# Side-chain swaps in a nanobody against RsfS

The target is bacterial ribosomal silencing factor RsfS: MTDKLTLTPLERALQCARFALDKKALDVKVLEIGRISSIADYLVLATGRSDKQAQAIADSVKKGLKKYGKVIDMEGLREGNWIVIDYGDVIVHIFREELRSYYDLDGLWSAAGQVAIPAEYLWEGKEGGGE

The starting nanobody, numbered sequentially along its chain, is: QVQLQESGGGLVQAGGSLRLSCAASGSIFGDNIAGWYRQAPGKEREFVAAILSDGDTNYADSVKGRFTISRDNAKNTVYLQMNSLKPEDTAVYYCAVLVDQRIPSVYWGQGTQVTVSS

Predicted starting complex, target first:
Amino acid sequence: MTDKLTLTPLERALQCARFALDKKALDVKVLEIGRISSIADYLVLATGRSDKQAQAIADSVKKGLKKYGKVIDMEGLREGNWIVIDYGDVIVHIFREELRSYYDLDGLWSAAGQVAIPAEYLWEGKEGGGE
Amino acid sequence: QVQLQESGGGLVQAGGSLRLSCAASGSIFGDNIAGWYRQAPGKEREFVAAILSDGDTNYADSVKGRFTISRDNAKNTVYLQMNSLKPEDTAVYYCAVLVDQRIPSVYWGQGTQVTVSS
């Protein structure tokens, strides 16, 4: 069996989004930031309704990406308010719902290019709507 | 440690203009995202405008065509030009900087009051 052990930055970002959505993350976005950031190629934004769901989303992303490489750094997991998962080329931000709108990082990043998330990853509105 | 200081607020009649400035205590704006937010009494803080490190900008729908964000890296200052002001624009205006680093930091100014009289 041949495992794919290397993802492109885009593939990694989309897998992060997929695993966040597997835990019913809200307001998931993939932003192409490489032209305006020297730190990463993509941001993945996700929201949990509670600190517990934010932690579950972070766990899902971490577990789902495990076979492709190690997390470089992770912050905020204990509190579950604003969790950051650093994969180098992709940085994942998971917010508790109240903090997503309070900081409004979408506004600050909004001129960056947004990547379409495959419809099969989406959980909201699946029945009758998303095809 | 970054310190942000807004200035340029005040009282203006509807239809008037103001220019807000946000000065930083260090060279922080050139590689980072800067923005303006506002908070009216009894309301949540809301996004107004952002300028990215490459100069691209974005605006809330309520201010498009009336407000312009700009940056002067030599002066380490970000501006918000506000034209055609309406009473609904009355708020405390805050400068914000999102530092582009692996674990980002967001810094906020103290705010400057803008009051638009009818």
């Amino acid at each position: 069996m041949t495992d794919k052990l290397t993802l492109t930055p885009l593939e990694r970002a989309l897998q992060c989004a997929r695993f966040a959505l597997d835990k019913k993350a809200l307001d998931v976005k993939v932003l192409e930031i490489g032209r305006i950031s020297s730190i990463a190629d993509y941001l993945v934004l996700a929201t949990g309704r509670s600190d517990k769901q934010a932690q579950a989303i972070a766990d899902s992303v971490k577990k789902g990406l495990k076979k492709y490489g190690k997390v470089i750094d992770m912050e905020g997991l204990r509190e579950g308010n604003w969790i950051v998962i650093d994969y180098g080329d992709v940085i994942v931000h998971i917010f508790r719902e109240e903090l997503r709108s309070y900081y409004d990082l979408d506004g600050l990043w909004s001129a960056a290019g947004q990547v379409a998330i495959p419809a099969e990853y989406l959980w909201e509105g699946k029945e009758g709507g998303g095809e | 440690q970054v310190q942000l200081q807004e200035s340029g607020g005040g009282l203006v009649q509807a239809g008037g203009s103001l220019r807000l400035s946000c000065a930083a205590s260090g060279s922080i704006f050139g590689d980072n995202i800067a923005g303006w937010y506002r908070q009216a009494p009894g309301k949540e803080r809301e996004f107004v405008a952002a300028i990215l490190s490459d100069g691209d900008t974005n605006y809330a729908d309520s201010v498009k065509g009336r407000f312009t964000i700009s940056r002067d890296n030599a002066k380490n200052t970000v501006y918000l030009q506000m034209n055609s002001l309406k009473p609904e624009d009355t708020a405390v205006y805050y400068c914000a900087v999102l530092v582009d680093q692996r674990i980002p930091s967001v810094y906020w100014g103290q705010g400057t009051q803008v009051t638009v009289s009818s």

Every structure and effect on binding here is a computational prediction, not a measurement.

## I33F and D100N

Do I33F and D100N raise predicted binding? They don't; they lower it. In the parent, CDR1 Ile33 rests against target Leu108 and Trp109, while CDR3 Asp100 hydrogen-bonds to target Ser37. Phenylalanine may be too bulky, but the mutant cannot be placed reliably, so the cause is uncertain.

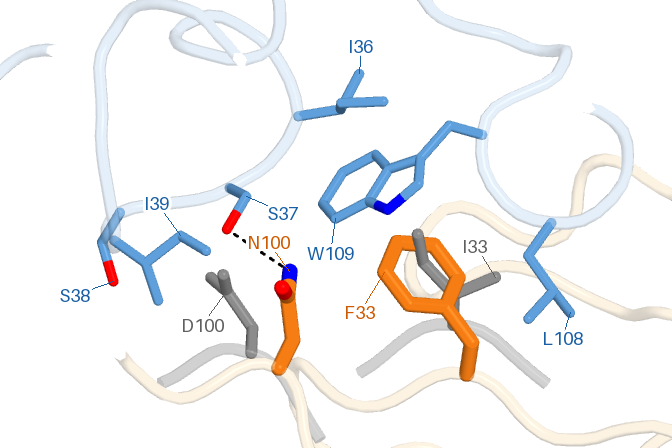
I33F and D100N near target Ser37, Leu108 and Trp109, with old side chains gray, new ones orange and target residues blue. Here and below, any dashes link polar atoms that lie close in one sampled model; the text follows the consensus of the predictions, so the two can differ.

## A34L and N58Y

Do A34L and N58Y improve complementarity? No, predicted binding is about the same, and the parent stays. In CDR2, Tyr58 trades asparagine's hydrogen bond to target Ser110 for packing against neighboring Ala111, perhaps an even exchange. CDR1 Leu34 finds no lasting contact.

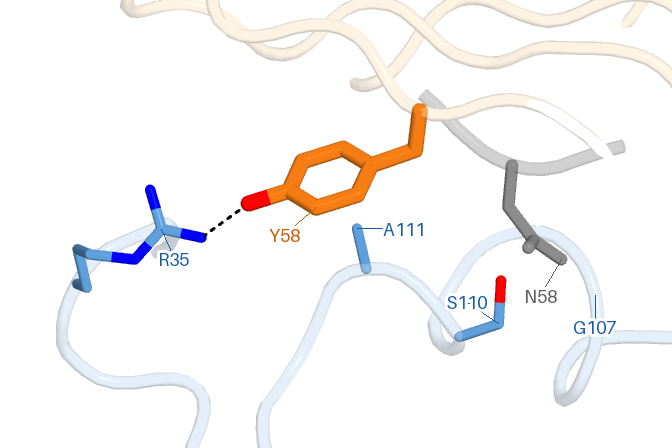
N58Y beside target Ser110 and Ala111.

## N58H and R102G

What do N58H and R102G do to the modelled complex? They weaken it. The parent's Asn58 bonds to target Ser110, and its CDR3 Arg102 meets target Ile39 and forms a salt bridge with Asp86. Glycine removes that side chain and may loosen the loop, though the mutant's position is too uncertain to tell.

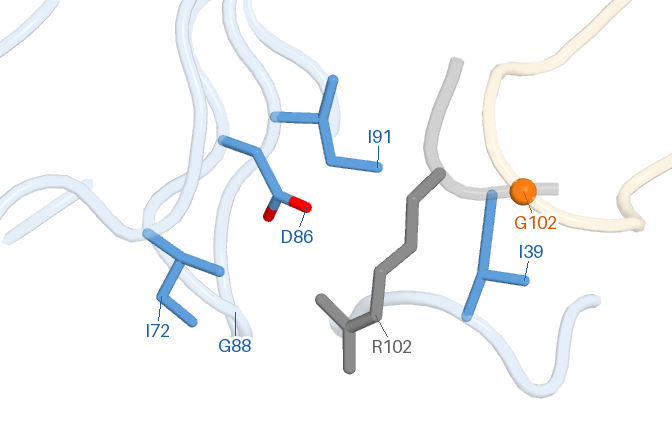
R102G near target Ile39, Asp86 and Gly88.

## L52E and D56S

Are L52E and D56S expected to raise binding? No, they lower it. In the parent's CDR2, Leu52 lies against target Ile36 and Ala111, and Asp56 pairs with target Arg35. Burying a charge among nonpolar groups could be costly, but no dependable structure of the mutant supports that inference.

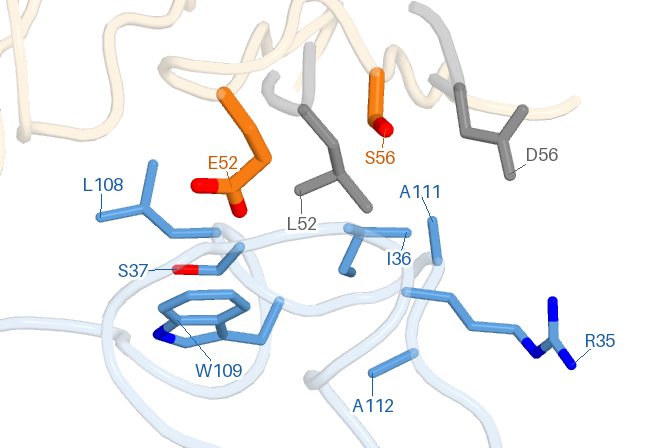
L52E and D56S near target Arg35, Ile36 and Ala111.

## I33E and L98Y

Do I33E and L98Y improve the fit? No, computed binding worsens. The parent's Ile33 and CDR3 Leu98 both cover Leu108 and Trp109 on a target helix. This greasy patch may reject glutamate's charge or tyrosine's bulk, although the mutant's contacts remain unresolved.

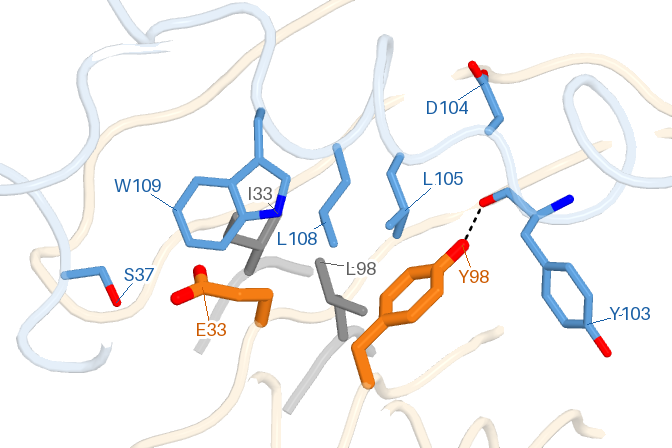
I33E and L98Y facing target Leu105, Leu108 and Trp109.

## L52Y and L98Q

What do L52Y and L98Q do to the complex's predicted strength? They increase it greatly, and this mutant becomes the parent. Binder Tyr52 keeps leucine's contacts, reaches target Trp109, and hydrogen-bonds to the backbone of Leu108 and Ala111. Binder Gln98 replaces nonpolar packing with a hydrogen bond to that same tryptophan.

Elsewhere, binder Asp31, Tyr37 and Gln101 gain hydrogen bonds, while Asp100 releases target Ser37 and binder Arg102 loses its salt bridge. Better-matched polar groups may explain the gain, but neither swap can claim it alone.

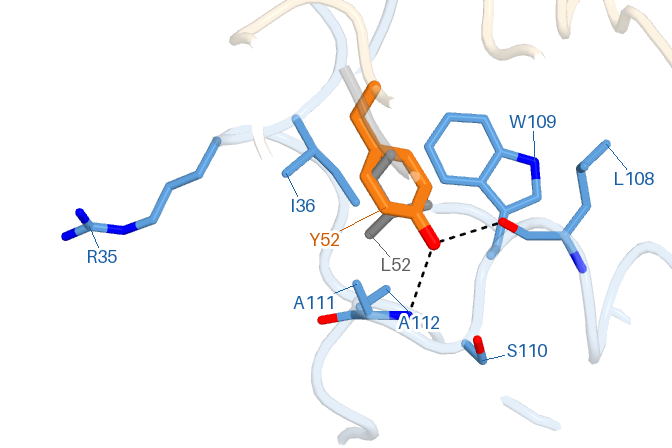
L52Y among target Ile36, Leu108, Trp109 and Ala111.

## D100L and S105I

Do D100L and S105I raise computed binding? They don't; it falls steeply. In the parent's CDR3, Asp100 only grazes target Ile39, and Ser105 only grazes target Trp82. Such light contacts don't explain the drop, and the mutant has no trustworthy placement.

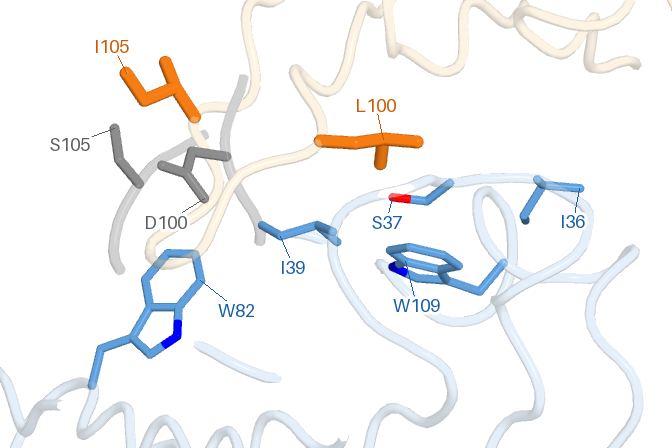
D100L and S105I near target Ile39 and Trp82.

## Q101V and I103K

Do Q101V and I103K improve complementarity? Yes, predicted binding improves greatly, and both CDR3 swaps are kept. Binder Val101 gives up a hydrogen bond to target Ser37 but nestles against Ile39, Leu43 and Trp109, preserving the backbone bond to His93. Where isoleucine made little contact, binder Lys103 forms salt bridges with target Asp73 and Glu75. Each side chain appears to suit its surroundings, nonpolar for valine and acidic for lysine.

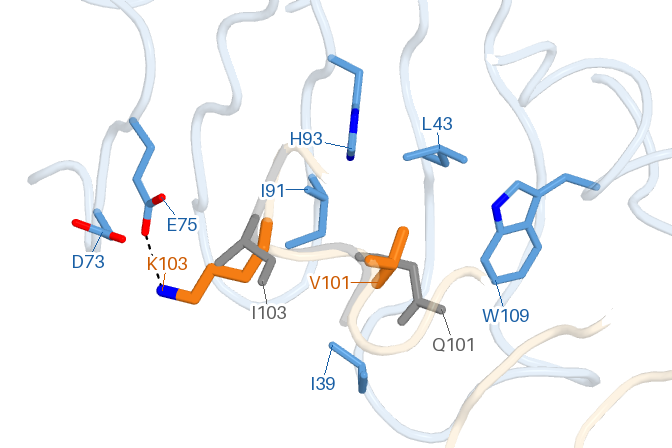
Q101V and I103K near target Ile39, Leu43, Asp73 and Glu75.

## V101A and P104F

How do V101A and P104F affect the modelled complex? They weaken it severely. Binder Ala101 retains the backbone bond but loses valine's packing, probably leaving a gap. CDR3 Phe104 keeps proline's contacts with target Glu75, Trp82 and Val84 and adds Gly76, yet may sacrifice loop rigidity. Binder Arg102 regains its salt bridge without rescuing the mutant.

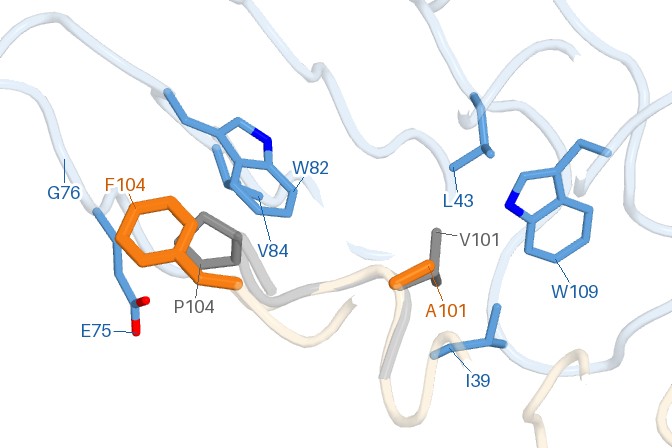
V101A and P104F near target Ile39, Leu43, Trp82 and Val84.

## K103R and V106I

Do K103R and V106I raise predicted affinity? No, they lower it. Binder Arg103 holds target Glu75 but loses Asp73, while CDR3 Ile106 adds target Trp82 to its contact with Tyr103. The placement of the positive charge may matter more than the extra packing.

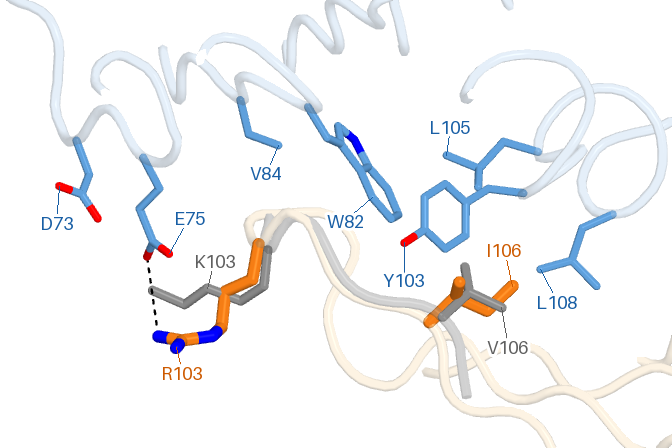
K103R and V106I near target Asp73, Glu75, Trp82 and Tyr103.

## A50V and D56S

Do A50V and D56S make a better match to the target? Yes, computed binding improves, giving a new parent. CDR2 Val50 presses against target Leu108, which alanine scarcely reaches. Binder Ser56 forfeits the salt bridge to target Arg35, so that pairing seems dispensable here, possibly outweighed by closer nonpolar packing.

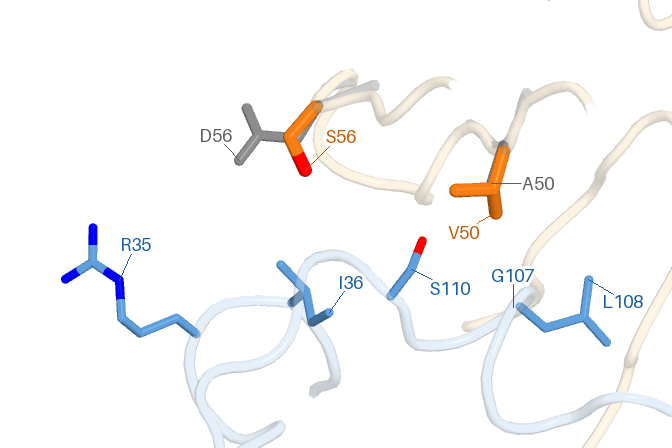
A50V and D56S near target Arg35, Ile36 and Leu108.

## Y52L and P104I

What do Y52L and P104I do to predicted binding strength? They reduce it sharply. Binder Leu52 loses tyrosine's bonds to the target backbone and its packing against Leu108 and Trp109. Binder Ile104 retains proline's partners but lacks its stiffening ring. The lost contacts need not be the cause, since a looser CDR3 could also be responsible.

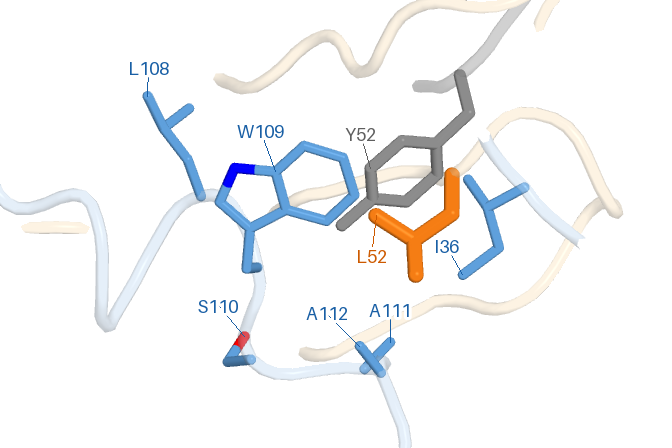
Y52L beside target Ile36, Trp109, Ala111 and Ala112.

## K103Y and P104F

Are K103Y and P104F predicted to raise binding? They aren't; they lower it. Uncharged binder Tyr103 cannot form salt bridges with target Asp73 and Glu75, and merely brushes them. Binder Phe104 again adds target Gly76. Losing the charge, the proline or both plausibly accounts for the decline.

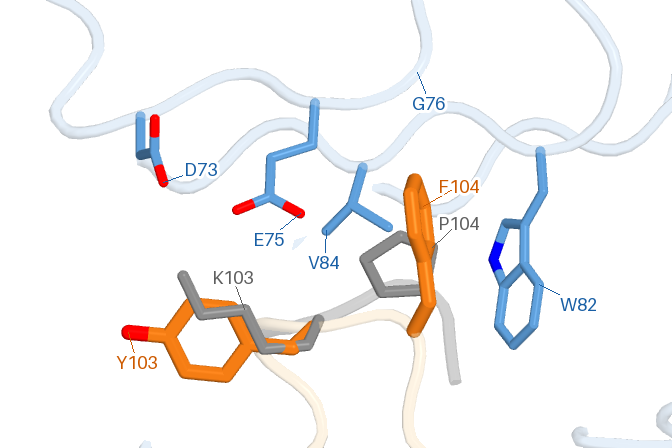
K103Y and P104F near target Asp73, Glu75 and Trp82.

## D31N and D100N

Do D31N and D100N improve complementarity? No, modelled binding worsens. The parent's CDR1 Asp31 hydrogen-bonds to target Ser37 and the backbone of Ser38, whereas asparagine keeps only the contact with Ile39. A carboxylate may be the better acceptor for this loop. Binder Asn100 loses just a glancing contact, but could contribute too.

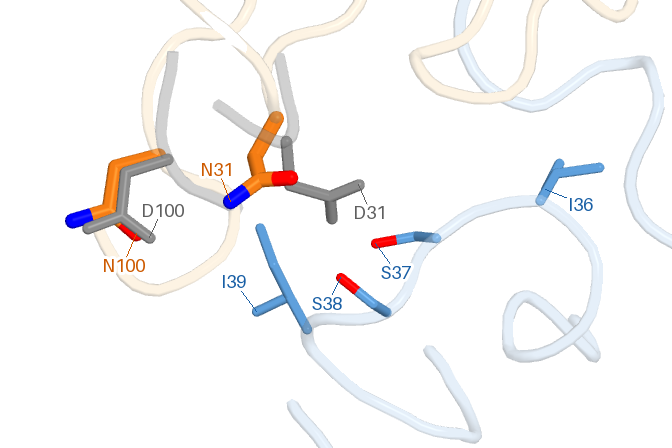
D31N and D100N near target Ser37, Ser38 and Ile39.

## D31F and D54Y

What do D31F and D54Y do to the computed complex? They weaken it. CDR2 Tyr54 spreads along the target loop from Arg35 to Ser38, but binder Phe31 leaves that loop, and binder Val50 slips off target Leu108. The new aromatic packing apparently cannot replace what is lost.

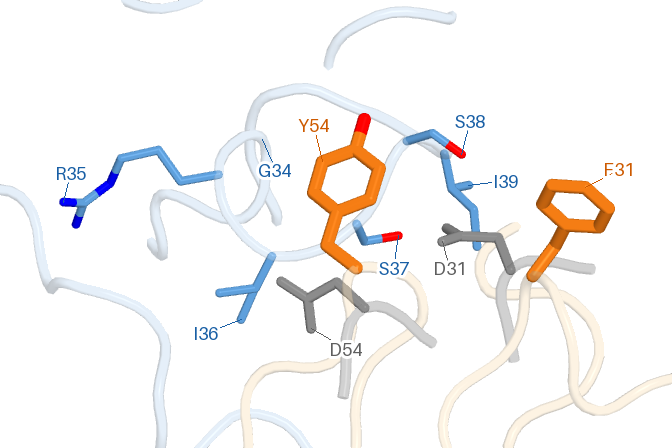
D31F and D54Y along target Gly34 to Ile39.

## D31G and V106I

Do D31G and V106I raise expected binding? No, it drops. Binder Ile106 gains contact with target Trp82 and Leu105, but binder Gly31 has no side chain to grip target Ser37 and Ser38. Every mutant lacking Asp31 fares worse, suggesting it matters, although each carries another swap.

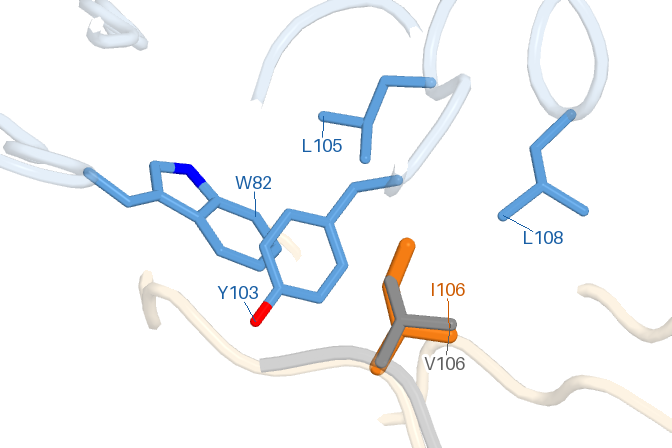
V106I among target Trp82, Tyr103, Leu105 and Leu108.

## Y52S and S105T

Do Y52S and S105T improve the fit? No, predicted binding is essentially unchanged, and the parent stays. Binder Ser52 touches only target Ile36, while binder Thr105 still skims target Trp82. New contacts may compensate: framework Tyr37 bonds to the backbone of target Leu108, and binder Gln98 meets target Leu105. Tyrosine therefore seems replaceable at binder position 52, which casts more suspicion on P104I in the earlier pair.

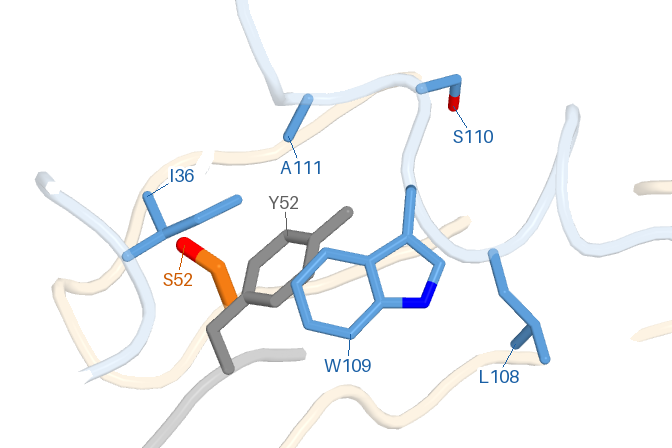
Y52S near target Ile36, Leu108 and Ala111.

## What RsfS wants from a binder

The best design, predicted to bind far better than the start, carries A50V, L52Y, D56S, L98Q, Q101V and I103K: QVQLQESGGGLVQAGGSLRLSCAASGSIFGDNIAGWYRQAPGKEREFVAVIYSDGSTNYADSVKGRFTISRDNAKNTVYLQMNSLKPEDTAVYYCAVQVDVRKPSVYWGQGTQVTVSS

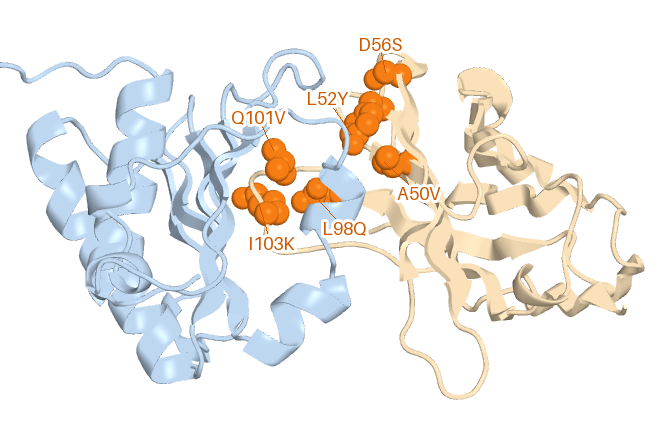
The final complex, with RsfS pale blue, the nanobody pale orange and swapped side chains as orange spheres.

The predictions favor nonpolar cover around target Leu108 and Trp109, supplied by binder Ile33 and Val50, with hydrogen bonds from binder Tyr37, Tyr52, Asn58 and Gln98. In CDR3, they favor a branched hydrophobe at 101 against target Ile39 and Leu43, lysine at 103 facing target Asp73 and Glu75, and proline at 104. In CDR1, they prefer aspartate at 31 beside target Ser37 and Ser38.

They argue against glutamate at binder positions 33 or 52, aromatics at 33 or 98, large hydrophobes at 100 and 105, shrinking Val101, and replacing Asp31, Asp100, Lys103 or Pro104. Because all swaps come in pairs, each single-position preference remains an inference.